User: How can an antibody grip a site that mixes a loose N-terminal tail, exposed strand backbone, aromatic rings and charged side chains? The target is a DUF1488 family protein from Burkholderiales, and the binder is an Fv.

Target: MTQAPFFHADSGAVRFWVPIDDKLVGCSISRETLHHRFRPGVQGDDPLETFNTYSSDIIAAVKRRVAQGSIEPVMLREYDLRQPGTT

Starting Fv: VH: EVQLVESGGGLVQPGGSLRLSCAASGFTFKFFFMNWVRQAPGKGLEWVGEIEPKDSGGTTHYAESVKGRFTISRDDSKNSLYLQMNSLKTEDTAVYYCARLGAYDGGKSGGGRGMDPWGQGTTVTVSS VL: DIVMTQTPLSLSVTPGQPASISCKSSQSLLDVFGFNDLNWVLQKPGQSPQRLIYEASNRSSGVPDRFSGSGSGTDFTLKISRVEAEDVGVYYCMQNRGLFTFGQGTKLEIK

Predicted complex (target, then binder):
């Protein structure tokens, strides 16, 4: 079971859920993080459209955070979206 | 303008099959969860099932009353949602609505997470 | 499945008077962010359903401010401060915390 990703205007973030070990883990990623990581220099980009386009990368970052001991809500930062070997 | 238009309803015998379509316009269809909801004559609303975007895995979920008999699919190139109904029963007689799951504040995406918009519905009658 | 229970199932109201509809869920509808996954839907006679309220208390675009939603967790209320003739129809609560389920509906009529 999954729940749809959703842009929440008051917090300025996309909220989404990742199934991990038969639980839905609540997560967020800010408009600013989506823009700076995936759409730098693009004016008027839509955070939910950006989220949907890069959802596999974003979900992978959540799984890494949970494997490292993060618990919900997992609030992704730009650092979480970098490849592990490119520090 | 965001619109959903159902079609394909009709009269069918018990045990028969029918395929419903929902044509979407005015929004980026491939990014949205889509739902089917039905309403039997004189009764309340009953959720039938949902389908996720392909990018989210394309997974379907169904109400227990239709599992194994109904299949939801989508064709993002045609902005279309489908409901394949097999092994139909008289209790499947209803108006069938498609509905978009809202994913964004205001505008074309709709606000909040509830179902918005709904189509006009298409009528399925299962009778001898 | 999360069971949604509405009361009353039928309501007859003199125009201009308030109306109130209760919806109770068998499980909490709060998500991890503290928002309630509860919606109110209106079906006017001969029409498709339309969303009135999402996240328990947020009015959809175009919904008059005489409609308000409140509540949290398992207990929710829809209020109409002054019922008008155009408000007739069937009101449903719906949850989207789990697989979607609807309340039984509340029919609003003018006395």
């Amino acid at each position: 079971m999954t729940q749809a990703p959703f842009f929440h205007a008051d917090s300025g973030a996309v909220r989404f859920w990742v199934p991990i070990d038969d639980k839905l883990v609540g997560c967020s990623i800010s408009r600013e993080t989506l823009h700076h990581r995936f759409r730098p220099g693009v004016q008027g980009d839509d955070p939910l459209e950006t989220f949907n386009t890069y959802s596999s990368d974003i979900i992978a970052a959540v799984k890494r955070r949970v494997a490292q001991g993060s618990i919900e809500p997992v609030m992704l930062r730009e650092y979480d979206l970098r490849q592990p070997g490119t520090t | 303008e965001v619109q959903l238009v159902e079609s394909g309803g009709g009269l069918v015998q018990p045990g028969g099959s029918l395929r419903l379509s929902c044509a979407a316009s005015g929004f980026t269809f491939k990014f949205f969860f889509m739902n089917w909801v039905r309403q039997a004559p004189g009764k309340g609303l009953e959720w039938v099932g949902e389908i996720e975007p392909k990018d989210s895995g394309g997974t379907t979920h169904y109400a227990e009353s239709v599992k194994g008999r109904f299949t939801i699919s989508r064709d993002d190139s045609k902005n279309s949602l489908y409901l394949q109904m097999n092994s139909l029963k008289t209790e499947d007689t209803a108006v069938y609505y498609c509905a978009r799951l809202g994913a964004y504040d205001g505008g074309k995406s709709g606000g909040g997470r509830g179902m918005d918009p709904w189509g006009q519905g298409t009528t399925v009658t299962v009778s001898s | 499945d999360i069971v949604m229970t509405q009361t009353p199932l039928s309501l007859s109201v003199t125009p201009g008077q308030p109306a109130s509809i209760s919806c109770k869920s068998s499980q909490s509808l709060l998500d991890v962010f503290g928002f309630n996954d509860l919606n109110w839907v209106l079906q006017k006679p001969g029409q498709s359903p339309q969303r009135l309220i999402y996240e328990a208390s947020n009015r959809s675009s175009g919904v008059p401010d005489r409609f308000s939603g409140s509540g949290s967790g398992t207990d929710f209320t829809l209020k109409i401060s002054r019922v008008e003739a155009e408000d007739v129809g069937v009101y449903y609560c719906m949850q989207n915390r789990g697989l979607f389920t609807f309340g039984q509906g509340t029919k609003l009529e003018i006395k």

Advisor: It has to cover nonpolar surface while giving partners to the polar groups it cuts off from water. The structures here are modelled, and every change in binding is a prediction rather than a measurement. Numbering runs sequentially along each chain, not by an antibody scheme, and binder residues are marked heavy or light.

User: What does heavy D105->T/R113->V with light D31->T/F33->M do?

Advisor: Heavy R113 hydrogen-bonds to target Q3 and lies against F6 and W17, while light F33 covers target R15, W17, C27, S28 and P73. Both aspartates only graze the target. Computed binding goes down sharply, leaving no reliable pose. Losing either large side chain could be responsible.

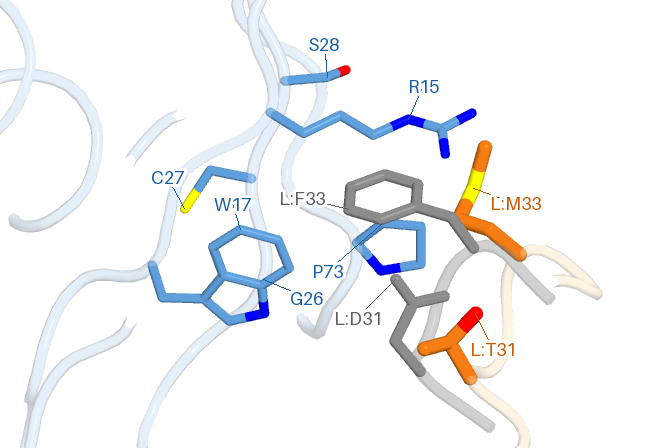
Light F33->M/D31->T is overlaid on the earlier pose near target R15, W17 and P73, with old side chains gray, new ones orange and target residues blue. Each close-up shows one of several predicted models, with close polar atoms joined by dashes; only those that persist from model to model count as bonds in the text.

User: And heavy A103->V with light F33->Y?

Advisor: Heavy A103 pairs its backbone with that of target F7, and light F33 sits in the patch around target W17. Predicted affinity is far lower, with no dependable placement. A branched valine may crowd the pairing, or the added hydroxyl may fit the patch poorly.

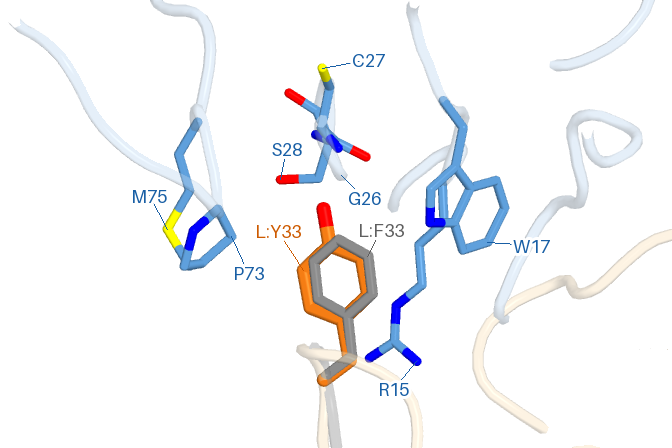
Light F33->Y is overlaid on the earlier pose beside target R15, W17 and P73.

User: What about heavy D55->T with light N96->H?

Advisor: Heavy D55 makes a backbone hydrogen bond to target S55, as light N96 does to target Q3. This candidate is predicted to improve binding and becomes the baseline. Both bonds persist, and the threonine also rests against target N52. That packing may help, though neither substitution is tested alone.

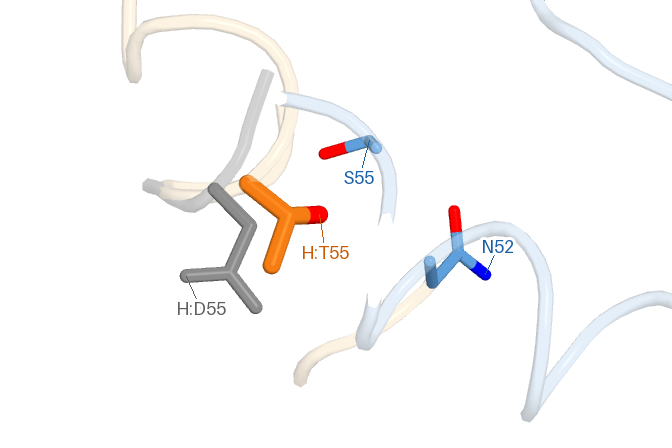
Heavy D55->T is shown with target N52 and S55.

User: From there, what does light H96->D do?

Advisor: The histidine has a backbone hydrogen bond to target Q3. The modelled interaction gets weaker. The aspartate finds no lasting contact, and heavy A103 and D105 lose their backbone bonds to target F7. That loss seems to outweigh gains such as a salt bridge from light D31 to target R15.

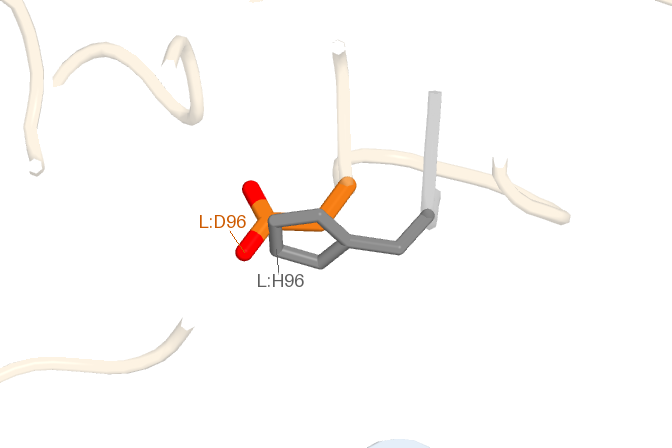
Light H96->D is shown with no target residue near enough to draw.

User: How does heavy F31->M/Y104->P fare?

Advisor: Heavy F31 leans on target helix residues E49 and N52. Heavy Y104 contacts target F7, D46 and L48, hydrogen-bonding to D46. Computed binding goes down steeply, and no convincing complex emerges. Proline removes the ring and may distort the neighbouring backbone pairing, although the methionine could contribute.

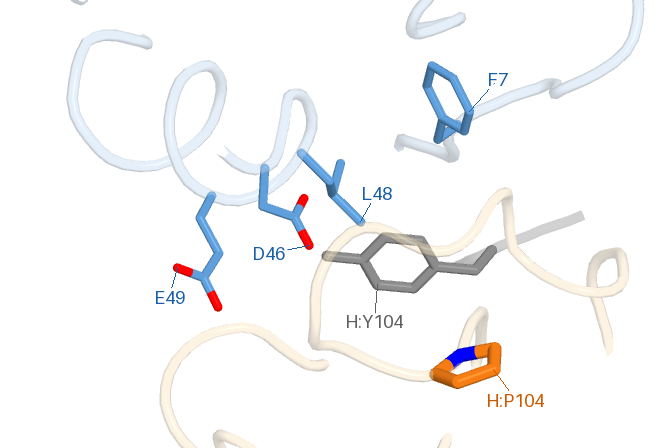
Heavy Y104->P is overlaid on the earlier pose near target F7, D46 and L48.

User: What happens with heavy A103->S and light V32->Y?

Advisor: The alanine pairs with target F7, and the valine touches target loop residues E72 and P73. The pair is predicted to impair binding severely, leaving the pose uncertain. Tyrosine may be too bulky for that loop, or serine too polar for its surroundings.

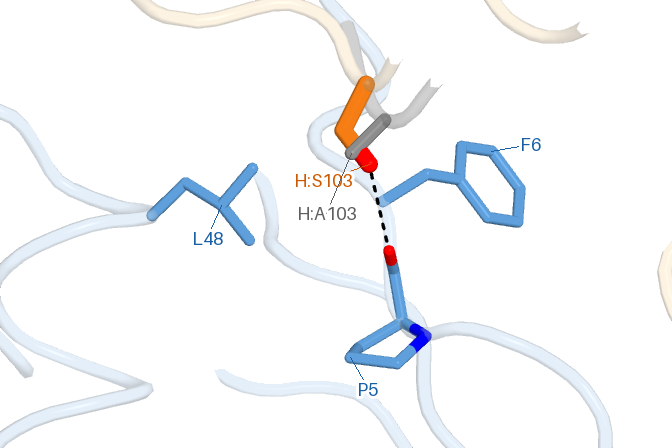
Heavy A103->S is shown with target P5, F6 and L48.

User: And light G98->D alone?

Advisor: The glycine only brushes target M1 and Q3. Predicted affinity is essentially unchanged, so the baseline stays. The aspartate settles against target M1, while small gains and losses of packing elsewhere may cancel.

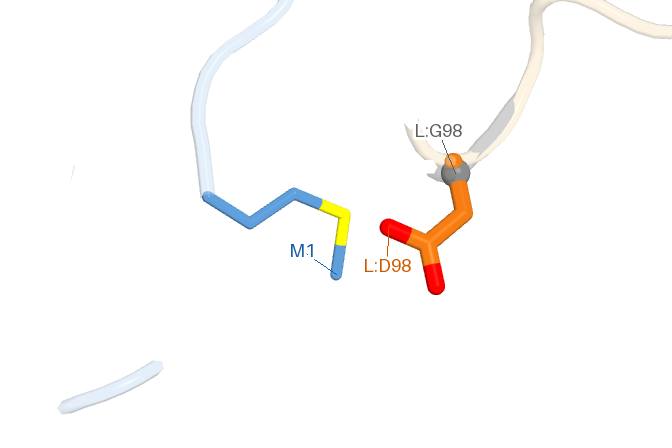
Light G98->D is shown beside target M1.

User: What about heavy F31->Y/Y104->S?

Advisor: The phenylalanine lies on target E49 and N52, and the tyrosine spans target F7, D46 and L48. Computed binding goes down. Heavy Y31 keeps the helix contacts and adds a hydrogen bond to target T53, but heavy S104 hardly reaches its neighbours, and the flanking backbone bonds to target F7 disappear. The ring at heavy 104 probably braces that pairing.

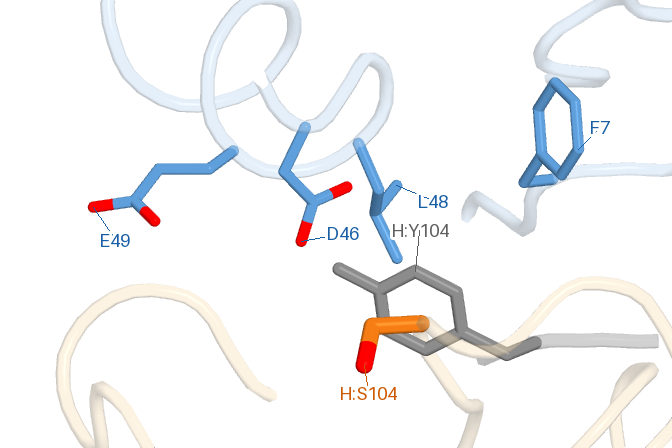
Heavy Y104->S is shown with target F7, D46 and L48.

User: Suppose heavy A103->V comes with light V32->A/G98->L/L99->I?

Advisor: Heavy A103 bonds to target F7, light V32 meets target E72 and P73, and light G98 and L99 skim the target's tail. The modelled interaction gets much weaker, with no trustworthy pose. Both candidates carrying heavy V103 fare badly, which suggests limited room without isolating the cause.

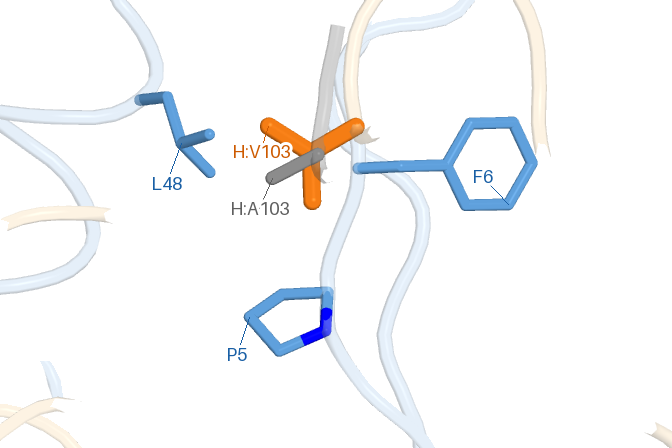
Heavy A103->V is shown among target P5, F6 and L48.

User: What does heavy R113->N do by itself?

Advisor: In the baseline, this arginine lies against target F6. Predicted affinity is far lower, and the binder has no clear position. Here a single substitution is responsible. Asparagine presumably lacks the reach and the flat, positive end that suit an aromatic neighbour.

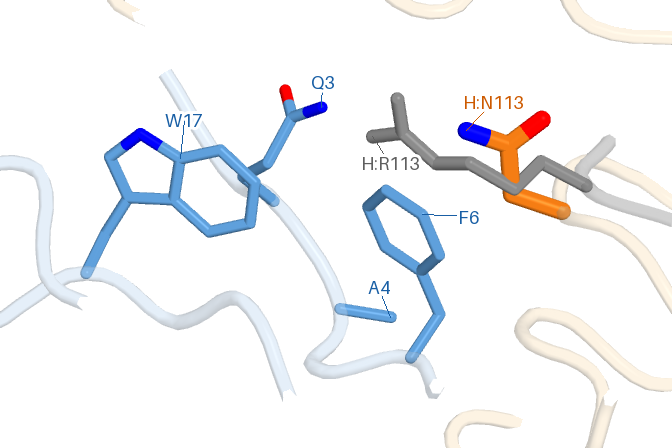
Heavy R113->N is shown with target Q3, F6 and W17.

User: How about heavy F31->L/Y104->W with light F33->R/L99->I?

Advisor: Heavy F31 and Y104 contact the target around E49 and L48, light F33 covers the target's W17 patch, and light L99 grazes target M1. Computed binding goes down a long way, with no credible pose. An arginine next to target R15 could be repelled, but the other substitutions cloud that reading.

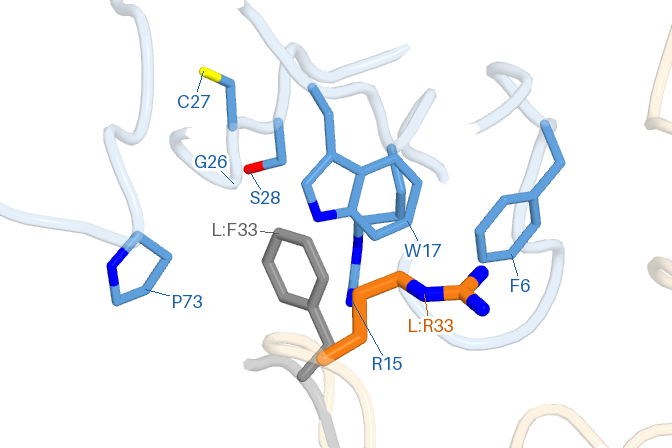
Light F33->R is overlaid on the earlier pose near target R15, W17 and P73.

User: And heavy Y104->L with light F33->E?

Advisor: The tyrosine sits on target F7, D46 and L48, and the phenylalanine on the patch around target W17. This is predicted to impair binding. The binder docks differently: the leucine has no stable contact, while the glutamate hydrogen-bonds to target S30 and T33 and touches R77. Removing both rings probably costs the original arrangement its anchors.

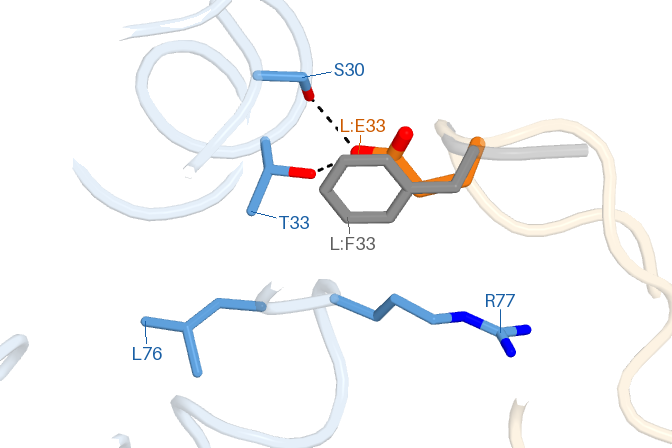
Light F33->E is shown near target S30, T33 and R77, with the old binder overlaid on the new pose.

User: What follows from light F35->D?

Advisor: This ring rests on target F6 and H8. Computed binding goes up, making this the baseline. The aspartate forms a salt bridge with target R15, so pairing that charge appears to be worth more here than the aromatic packing it replaces.

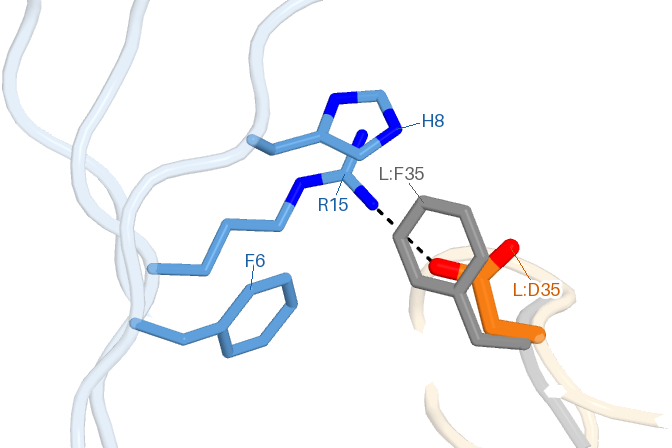
Light F35->D is shown with target F6, H8 and R15.

User: What about heavy G106->D with light E55->V/H96->N/G98->D?

Advisor: All the old contacts are marginal: heavy G106 with target A9, light E55 with target F6, and light H96 and G98 with the target's tail. The modelled interaction gets stronger, and all four substitutions carry forward. Light D98 lies against target M1 and hydrogen-bonds to the backbone of T2, while the others touch little or nothing. Yet light G98->D alone is neutral on the earlier baseline, so the contacts do not fully explain the gain.

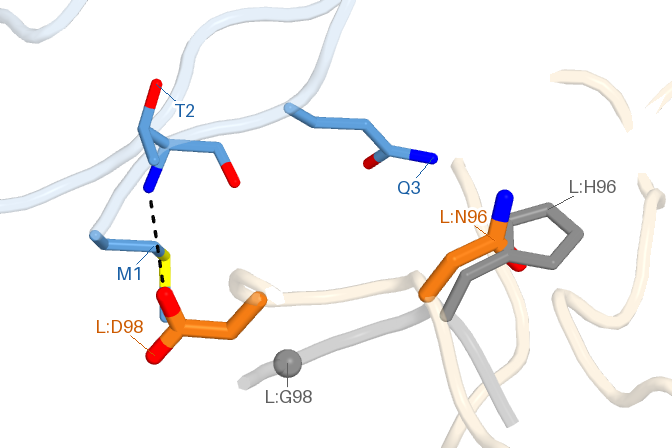
Light G98->D/H96->N is shown beside target M1, T2 and Q3.

User: How does light D31->I/L99->G compare with that?

Advisor: Light D31 now touches target W17, and light L99 holds target T2 through packing and a backbone hydrogen bond. Predicted affinity is much lower, and the pose is unresolved. Glycine may loosen the loop holding the tail, or isoleucine may disturb the fit at target W17.

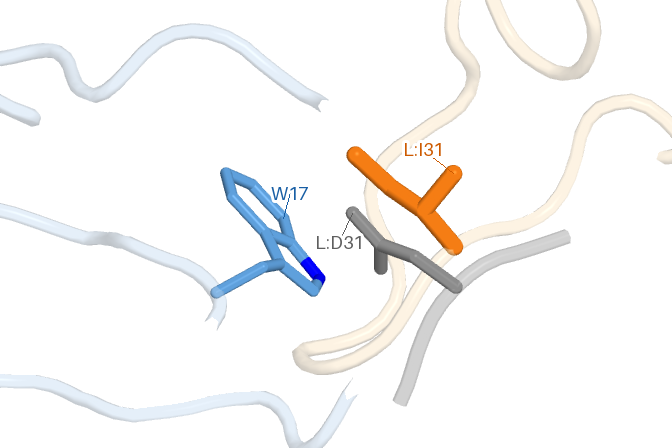
Light D31->I is shown next to target W17.

User: And heavy K30->S/F31->W/R113->G with light F33->K?

Advisor: Heavy K30 has no persistent contact, heavy F31 meets target D46 and E49, heavy R113 lies on target F6, and light F33 covers the target's W17 patch. The set is predicted to impair binding greatly, with no reliable docking. Losing the arginine is a plausible cause, given its single substitution, and lysine near target R15 may add repulsion.

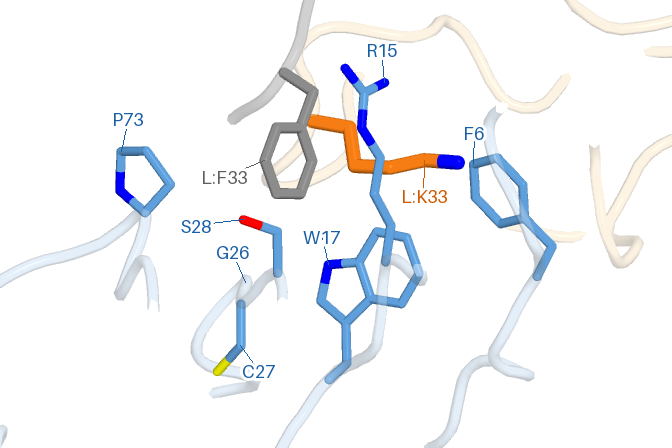
Light F33->K is overlaid on the earlier pose beside target R15, W17 and P73.

User: What does heavy F33->W/S56->L give?

Advisor: Heavy F33 rests on target A4 and P5, while heavy S56 just reaches target N52 and S55. Computed binding stays about level, and the baseline is kept. Tryptophan adds a contact with target M1, and leucine touches target M1, P5 and N52. The contacts do not explain why this extra packing brings no benefit.

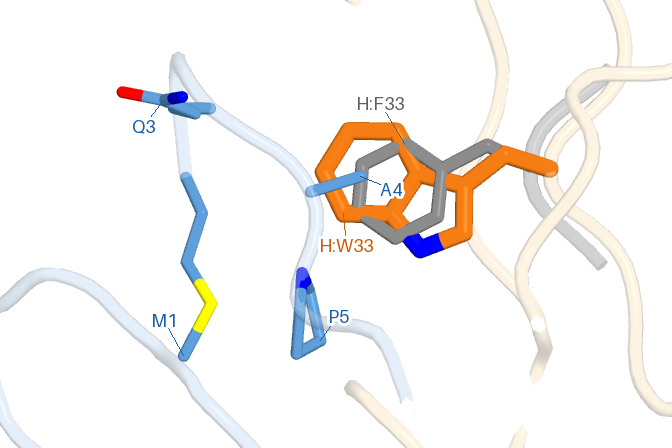
Heavy F33->W is shown with target M1, A4 and P5.

User: Which candidate ranks highest overall?

Advisor: The one carrying heavy D55->T/G106->D and light F35->D/E55->V/G98->D, with light 96 back to its starting asparagine. Its predicted affinity is far higher than that of the starting Fv, and its interface is modelled with confidence.

Final Fv: VH: EVQLVESGGGLVQPGGSLRLSCAASGFTFKFFFMNWVRQAPGKGLEWVGEIEPKTSGGTTHYAESVKGRFTISRDDSKNSLYLQMNSLKTEDTAVYYCARLGAYDDGKSGGGRGMDPWGQGTTVTVSS VL: DIVMTQTPLSLSVTPGQPASISCKSSQSLLDVFGDNDLNWVLQKPGQSPQRLIYVASNRSSGVPDRFSGSGSGTDFTLKISRVEAEDVGVYYCMQNRDLFTFGQGTKLEIK

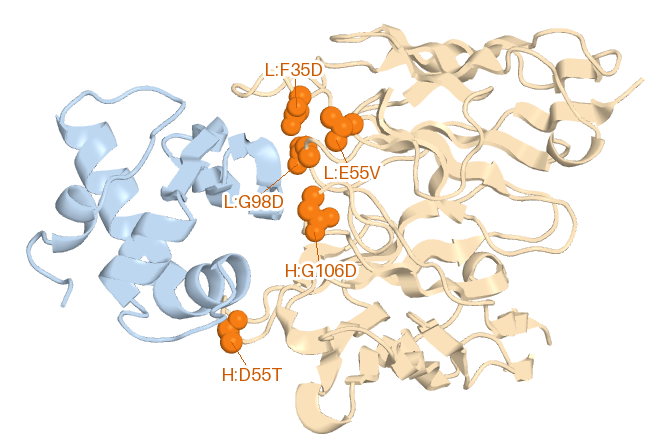
The whole final complex shows the target in pale blue and the binder in pale orange, with side chains that differ from the start as orange spheres.

User: So what does this target want from a binder?

Advisor: The predictions favor a heavy CDR3 that pairs backbone to backbone with the target, through heavy A103 and D105 against target F7 and A9. Around that pairing they favor a small alanine at heavy 103, a tyrosine at heavy 104 that both packs and hydrogen-bonds to target D46, and a long arginine at heavy 113 against target F6. Of these, only the arginine is tested alone.

In light CDR1, they favor phenylalanine at 33 on the patch around target W17 and P73, flanked by light D31 and V32, and an aspartate at light 35 to pair with target R15. The target's tail is held by light D37, R97, D98 and L99 together with heavy F33 and H61, while heavy F31 and T55 rest against the target helix.

The predictions disfavor shortening heavy R113 or putting an acid at light 96. Candidates that enlarge heavy A103 or replace heavy Y104 or light F33 all rank lower too, though each carries other substitutions. Extra bulk at the rim leaves computed binding level, so the better prospect is to preserve the aromatic contacts and backbone pairing while matching the polar groups around them.